# Substitutions in a nanobody directed at a bacterial SpoVG family protein

Target, a SpoVG family protein: MTVKVTPNDKNNPPGKLADAELHFADGPLEGLKLIGFGIWERRTGSGRNVTFPARQYSVNGERRSFALLRPIVDAQAQDRIRDLILEAYADYERQVEARP

Starting nanobody (VHH): QLQLVETGGGLVKPGGSLRLSCVVSGFTLDDYEDAWVRQAPGKELEWVSLISPDGSSLYYADSVKGRFTISTDNAKNTLYLQMSSLKPEDTAVYYCARYALRSYIAEIDWGQGTQVTVSS

Co-folded model of the target and the binder:
Amino acid sequence: MTVKVTPNDKNNPPGKLADAELHFADGPLEGLKLIGFGIWERRTGSGRNVTFPARQYSVNGERRSFALLRPIVDAQAQDRIRDLILEAYADYERQVEARP
Amino acid sequence: QLQLVETGGGLVKPGGSLRLSCVVSGFTLDDYEDAWVRQAPGKELEWVSLISPDGSSLYYADSVKGRFTISTDNAKNTLYLQMSSLKPEDTAVYYCARYALRSYIAEIDWGQGTQVTVSS
């Protein structure tokens, strides 16, 4: 599984560093990709955040959202995907900085 | 449900001023920023300005920097955009929006928009 990063060069919206996709190289998901991840830089505080593709629905007239890639048991399962995506963005940044 | 309602749009001559208001009803538990976003006829959305709840973090698009000022009045749950030195290219529908970032999800709530027309 690899991560494709597409930088947000148009500042749309501001604070979004990039979009990201998961590309699957083997198993039942081979040849497929999951789109809709975002990489964000916090304006206050420190660090970066990753958002997952999400679906909106209504419950009793209130709009709610939930991520489409969800833990079955391990509540920290999403953290591993976040870290993978953030590492891919860090690799992108190192490549850009190394270019003349 | 969070609701955002814009007012204050209208027709103004070039060089004029206008203040937009956005009343927010409901509340957001997560960290958020409020924004003004505009769409000119036939153009993509442009994020004009953003502000954090305490006013400590601000963003302005280069096209409006020095002419527009975003502010909030938390006691009235109201977001403002003070527009000055208006130009014909500022003509657009202006939306207020609340962008909230929670665990792994970004949510954006939009107002219905208010028309601003800058014309002689």

The site spans the target's loop around P13 and P14, strand residues including W40, T51, R63 and S65, and the helical residues Q78, D79 and R82. Target R43 and F52 lie in other loops. The nanobody meets the prolines with its framework and CDR2, and the strands and helix with CDR3. Numbering is sequential along each chain rather than by an antibody scheme. All structures and outcomes are computed predictions, unconfirmed by experiment. Each design is made from, and compared with, the best so far, called the template.

## 1. S57L+Y104S

S57L+Y104S ranks worse than the starting template. In CDR3, Y104 pairs its backbone with target F52, packs against F52, Q78 and R82, and hydrogen-bonds to D79 and R82. S57 in CDR2 only grazes target R43 and T44. The variant has no reliable pose, but losing the tyrosine seems the likelier cause.

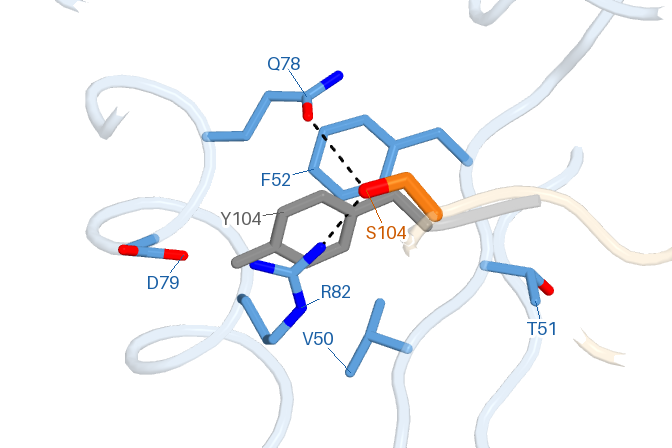
Y104S near target F52, Q78, D79 and R82, with the old side chain gray, the new one orange and target residues blue. Each close-up shows one of several predicted models, with close polar atoms joined by dashes; only those that persist from model to model count as bonds in the text.

## 2. R102S+Y104Q

Predicted binding is weaker with R102S+Y104Q. The substitutions remove a CDR3 arginine that hydrogen-bonds to the backbone of target S65, along with the ring resting against the helix. Either loss could matter, and the model cannot place the variant with confidence.

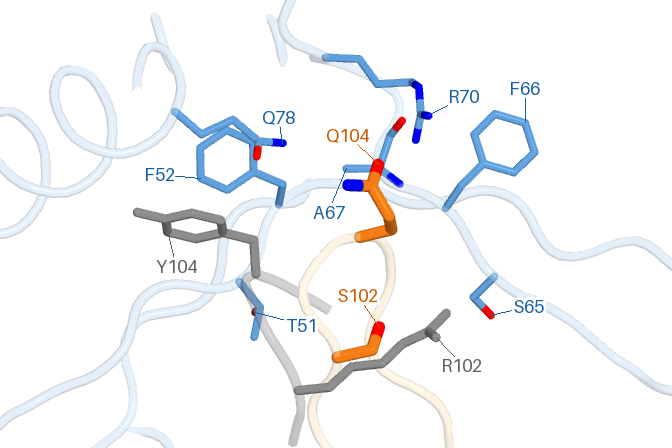
R102S+Y104Q overlaid on the template's pose, near target F52, S65 and Q78.

## 3. P53F+I108F

P53F+I108F ranks better and becomes the template. In CDR3, I108 only brushes target R63, whereas F108 hydrogen-bonds to it through its own backbone. Position 53 in CDR2 has no steady contact before or after. The gain may reflect a better seated CDR3, although neither substitution is tested alone.

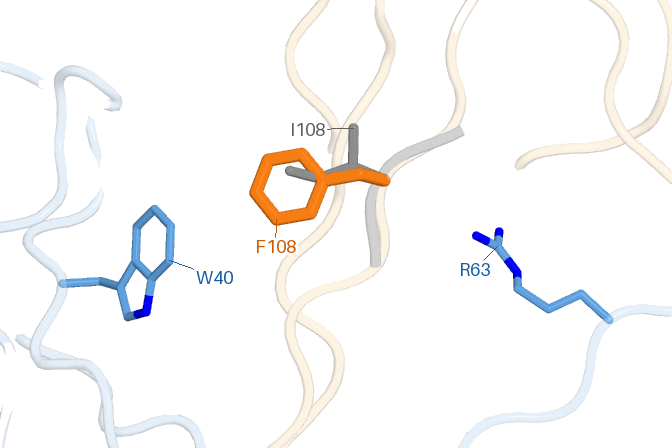
I108F beside target W40 and R63.

## 4. L50D+F53S

With L50D+F53S, the modelled interaction gets much weaker. L50 in CDR2 rests on target P14, while binder F53 has no steady partner. No dependable pose emerges, but a charged aspartate is plausibly a poor match for the nonpolar proline ring.

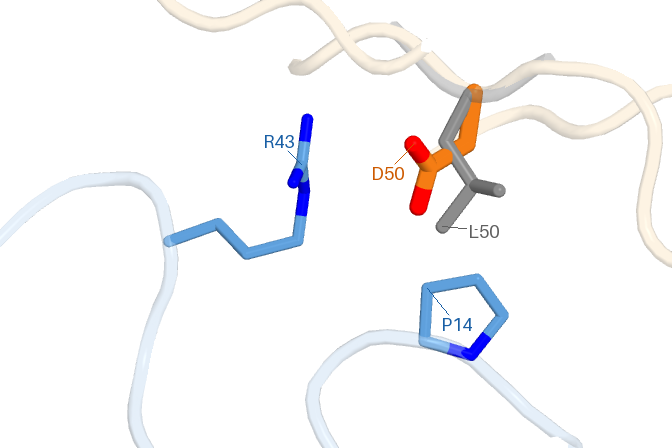
L50D superimposed on the template's pose, near target P14 and R43.

## 5. Y104Q+E107R

By the model, Y104Q+E107R is far less likely to bind. In the template, E107 forms a salt bridge with target R63 and a hydrogen bond with S65. The new pose is uncertain, but arginine would presumably repel R63, compounding the loss of the binder's Y104 ring at the helix.

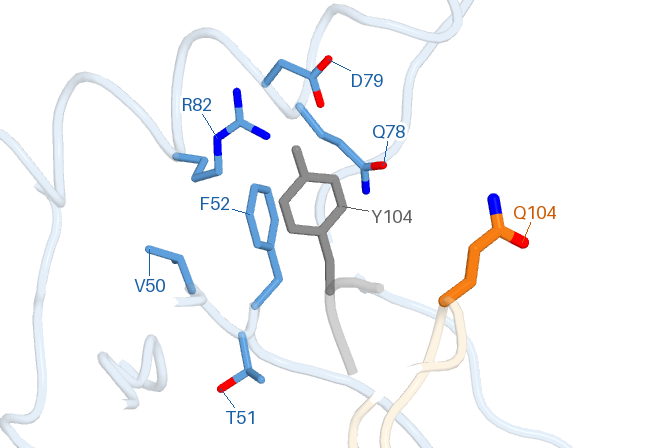
Y104Q laid onto the template's pose, beside target F52, Q78, D79 and R82.

## 6. E33Y+L101I

E33Y+L101I makes predicted binding much stronger, and both substitutions are carried forward. In CDR3, L101 packs only against target W40, while I101 also reaches N49 and T51, suggesting that its branching fits these strands better.

In CDR1, Y33 gives up the glutamate's salt bridge and scarcely reaches target R43. Binder D31 and D54 now form salt bridges with that arginine and F53 packs against it, though binder Y59 loses its hydrogen bond to target N11. Either substitution could underlie the gain.

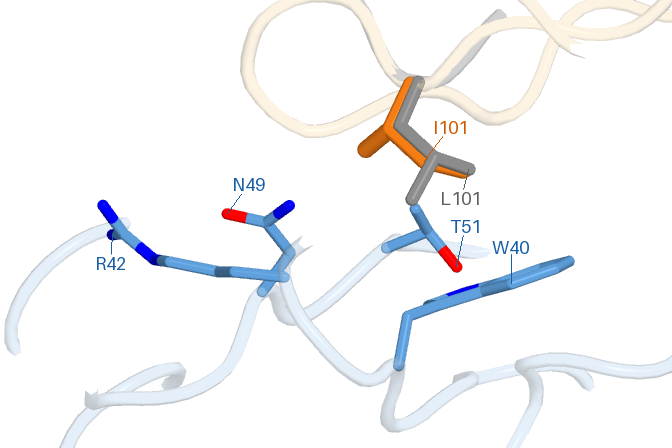
L101I among target W40, N49 and T51.

## 7. F108Q

F108Q ranks far worse. The backbone hydrogen bond to target R63 survives, but the ring's packing against target P13 and W40 disappears. Binder D31 and F53 also lose target R43, and binder Y59 loses target N11. This single substitution suggests that nonpolar bulk at 108 helps seat the wider interface.

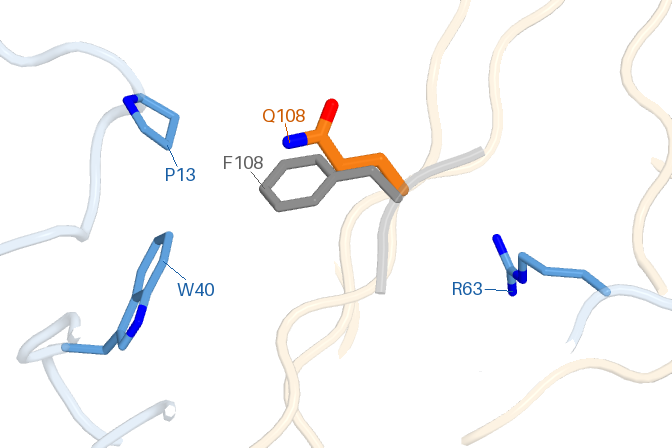
F108Q with target P13, W40 and R63.

## 8. L50I+Y104L

The modelled interaction weakens with L50I+Y104L. I50 still contacts target P14. L104 keeps the backbone pairing with target F52 and packs against F52 and Q78, but no longer engages D79 or R82. Leucine's shorter reach and missing hydroxyl probably cost more than a new hydrogen bond from binder S56 to target R43 returns.

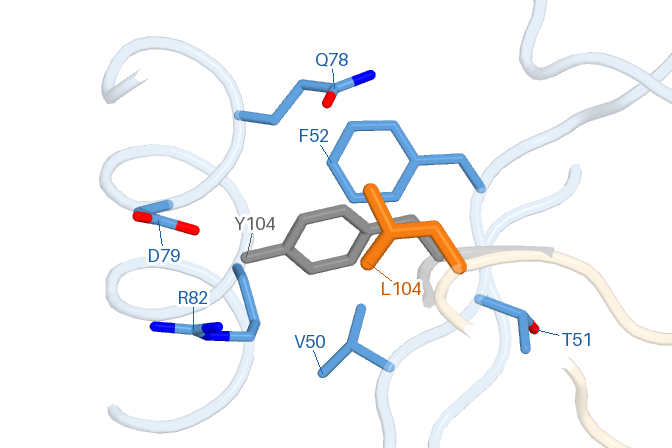
Y104L facing target F52, Q78, D79 and R82.

## 9. S52F+S103F

S52F+S103F ranks about the same, so the template stays. Binder position 52 goes from grazing target R43 to packing against R43 and T44, and binder S56 gains a hydrogen bond to R43. However, binder D31, F53 and D54 all lose that arginine, in what may be an even exchange. Position 103 remains peripheral.

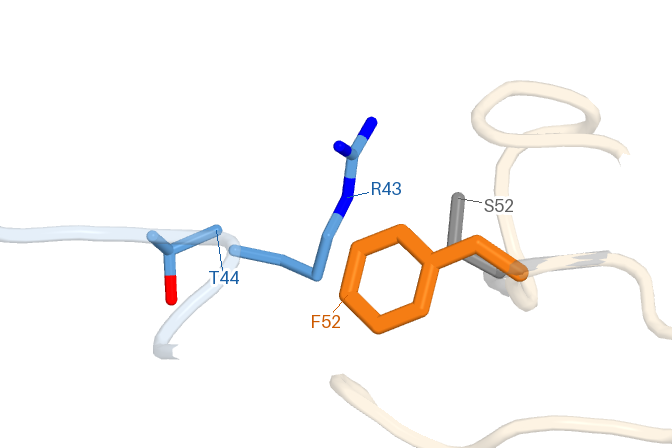
Binder S52F next to target R43 and T44.

## 10. S103G

S103G is more likely to bind, by the model, and joins the template. Serine and glycine both only skim target V50, so contacts do not explain the gain. Glycine may allow a more favorable CDR3 backbone shape beside Y104.

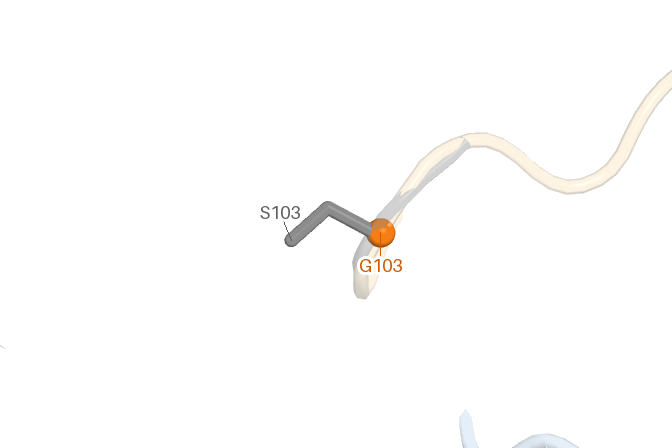
S103G, with no target residue close enough to be drawn.

## 11. D31F+Y99F

D31F+Y99F weakens predicted binding. In CDR1, F31 trades a salt bridge with target R43 for packing against T44. In CDR3, F99 still meets target P13 and W40 but lacks the hydroxyl that bonds to the P14 backbone. Binder Y33 gains a hydrogen bond to R43, while F53 and D54 lose that partner and F108 loses target W40. Both missing polar groups may contribute.

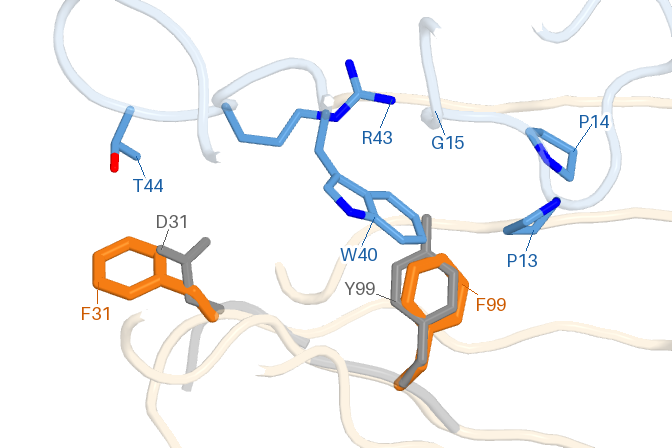
D31F+Y99F with target P13, P14, W40, R43 and T44.

## 12. L50D+Y104F

L50D+Y104F ranks worse. F104 preserves the tyrosine's packing and backbone pairing, but not its hydrogen bonds to target D79 and R82. D50 stays against target P14 and gains a salt bridge with R43, while binder D31 and F53 lose that arginine and W47 loses its hydrogen bond to target N12. New contacts with target N12, N49 and A67 apparently fail to compensate.

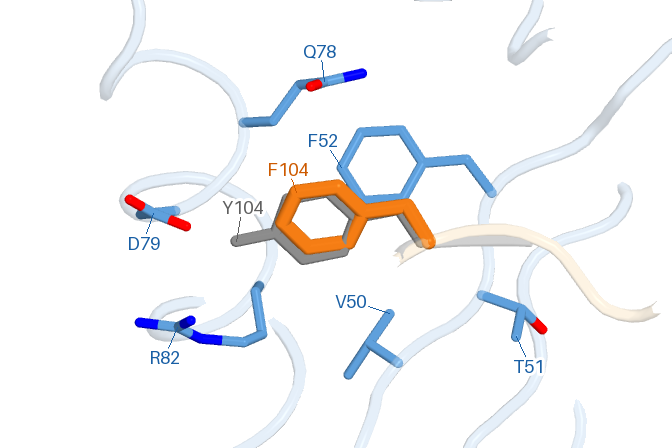
Y104F against target F52, Q78, D79 and R82.

## 13. Y33F

Predicted binding is essentially unchanged by Y33F, which is not kept. F33 packs against target R43, which the tyrosine only brushes. The hydroxyl appears dispensable here, and the closer contact brings no clear benefit.

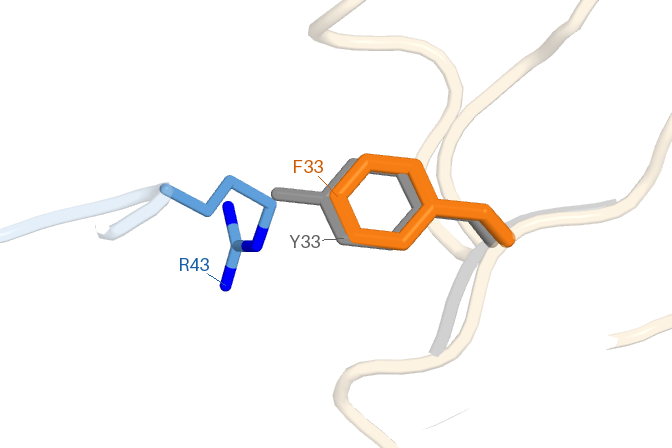
Y33F beside target R43.

## 14. Y99D+Y104V

Y99D+Y104V is much less likely to bind, according to the model. CDR3 loses one ring from target P13 and W40 and another from target F52 and the helix. No trustworthy pose results, and the shorter side chains presumably cannot replace the tyrosines' packing and hydrogen bonds.

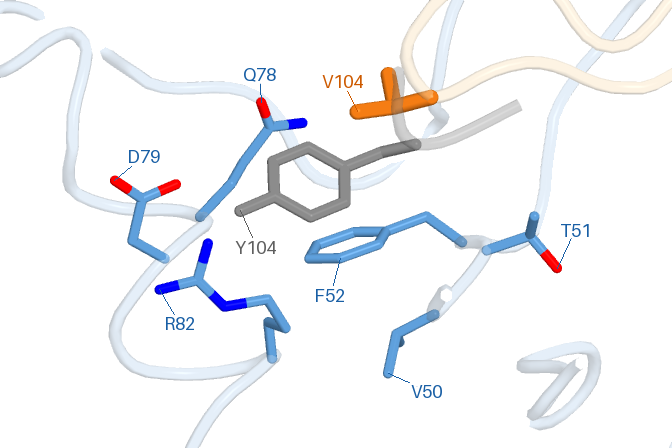
Y104V placed on the template's pose, near target F52, Q78, D79 and R82.

## 15. D31E+L50W

For D31E+L50W, the modelled interaction is far weaker. E31 replaces the salt bridge to target R43 with packing and hydrogen bonds at R43 and T44. W50 still meets target P14, and binder Y33 gains contact with P14 and G15. However, binder Y59 and Y99 lose packing against the proline loop, and binder E44 loses its salt bridge with target K10. The larger side chains may shift the nanobody out of register.

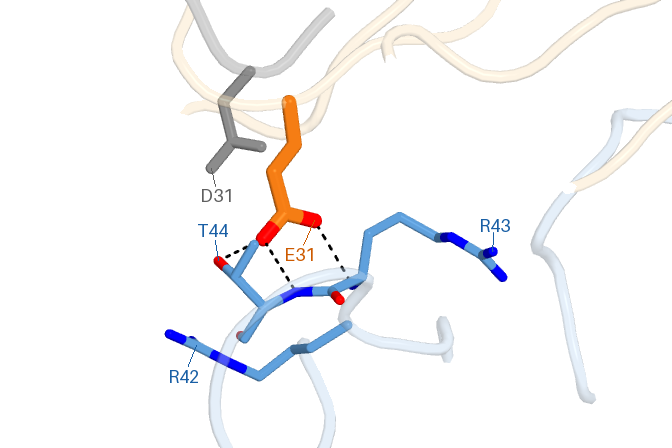
D31E alongside target R42, R43 and T44.

## 16. I101H

I101H ranks far worse. Histidine retains contact with target W40, N49 and T51 and adds a hydrogen bond to N49. Yet binder A106 and F108 lose their packing against W40, and the salt bridge from binder E44 to target K10 breaks. The flat, polar ring seems to disturb the surrounding hydrophobic cluster.

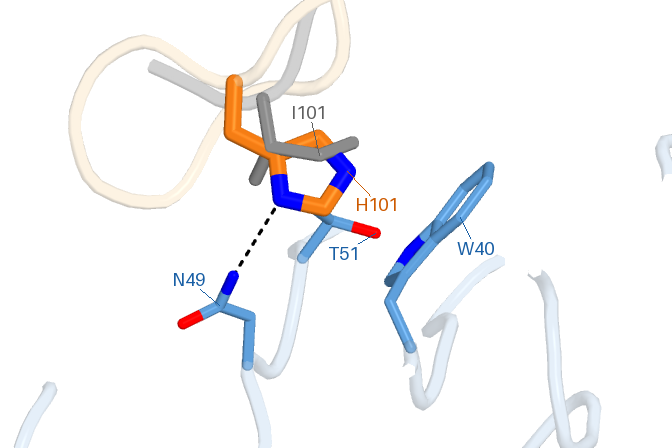
I101H among target W40, N49 and T51.

## What the predictions favor

The best overall is design 10, which carries E33Y+P53F+L101I+S103G+I108F and ranks far better than the start, with a confidently predicted interface.

Final sequence: QLQLVETGGGLVKPGGSLRLSCVVSGFTLDDYYDAWVRQAPGKELEWVSLISFDGSSLYYADSVKGRFTISTDNAKNTLYLQMSSLKPEDTAVYYCARYAIRGYIAEFDWGQGTQVTVSS

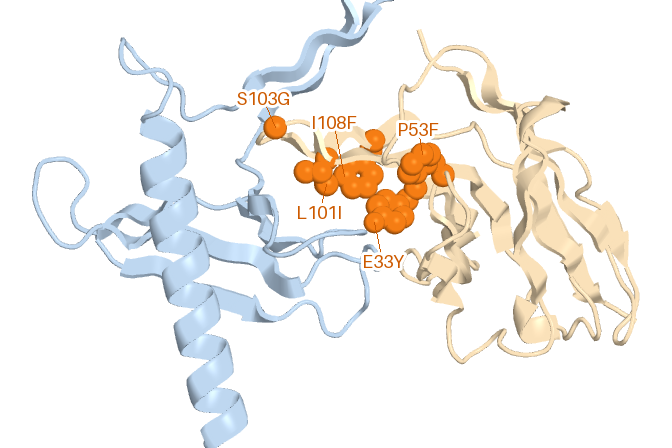
The final complex, with the target pale blue, the binder pale orange and side chains that differ from the start as orange spheres.

The predictions favor an interface carried by CDR3. Binder Y99, I101, A106 and F108 surround target W40, with isoleucine preferred at 101 and a nonpolar ring at 108. Tyrosine at 104 offers the target helix both packing and hydrogen bonds, and glycine is preferred beside it. Every design replacing Y104 ranks worse, although each also carries another substitution.

Around this core, binder W47, L50 and Y59 cover the target's proline loop. Acidic side chains meet the target's basic ones: binder D31 and D54 at R43, E107 and D109 at R63, and E44 at K10. Position 33 accepts tyrosine or phenylalanine. The model argues most directly against the polar replacements at 101 and 108 and, from paired substitutions, against charge or extra bulk at 50, replacing D31 or Y99, and reversing the charge at 107.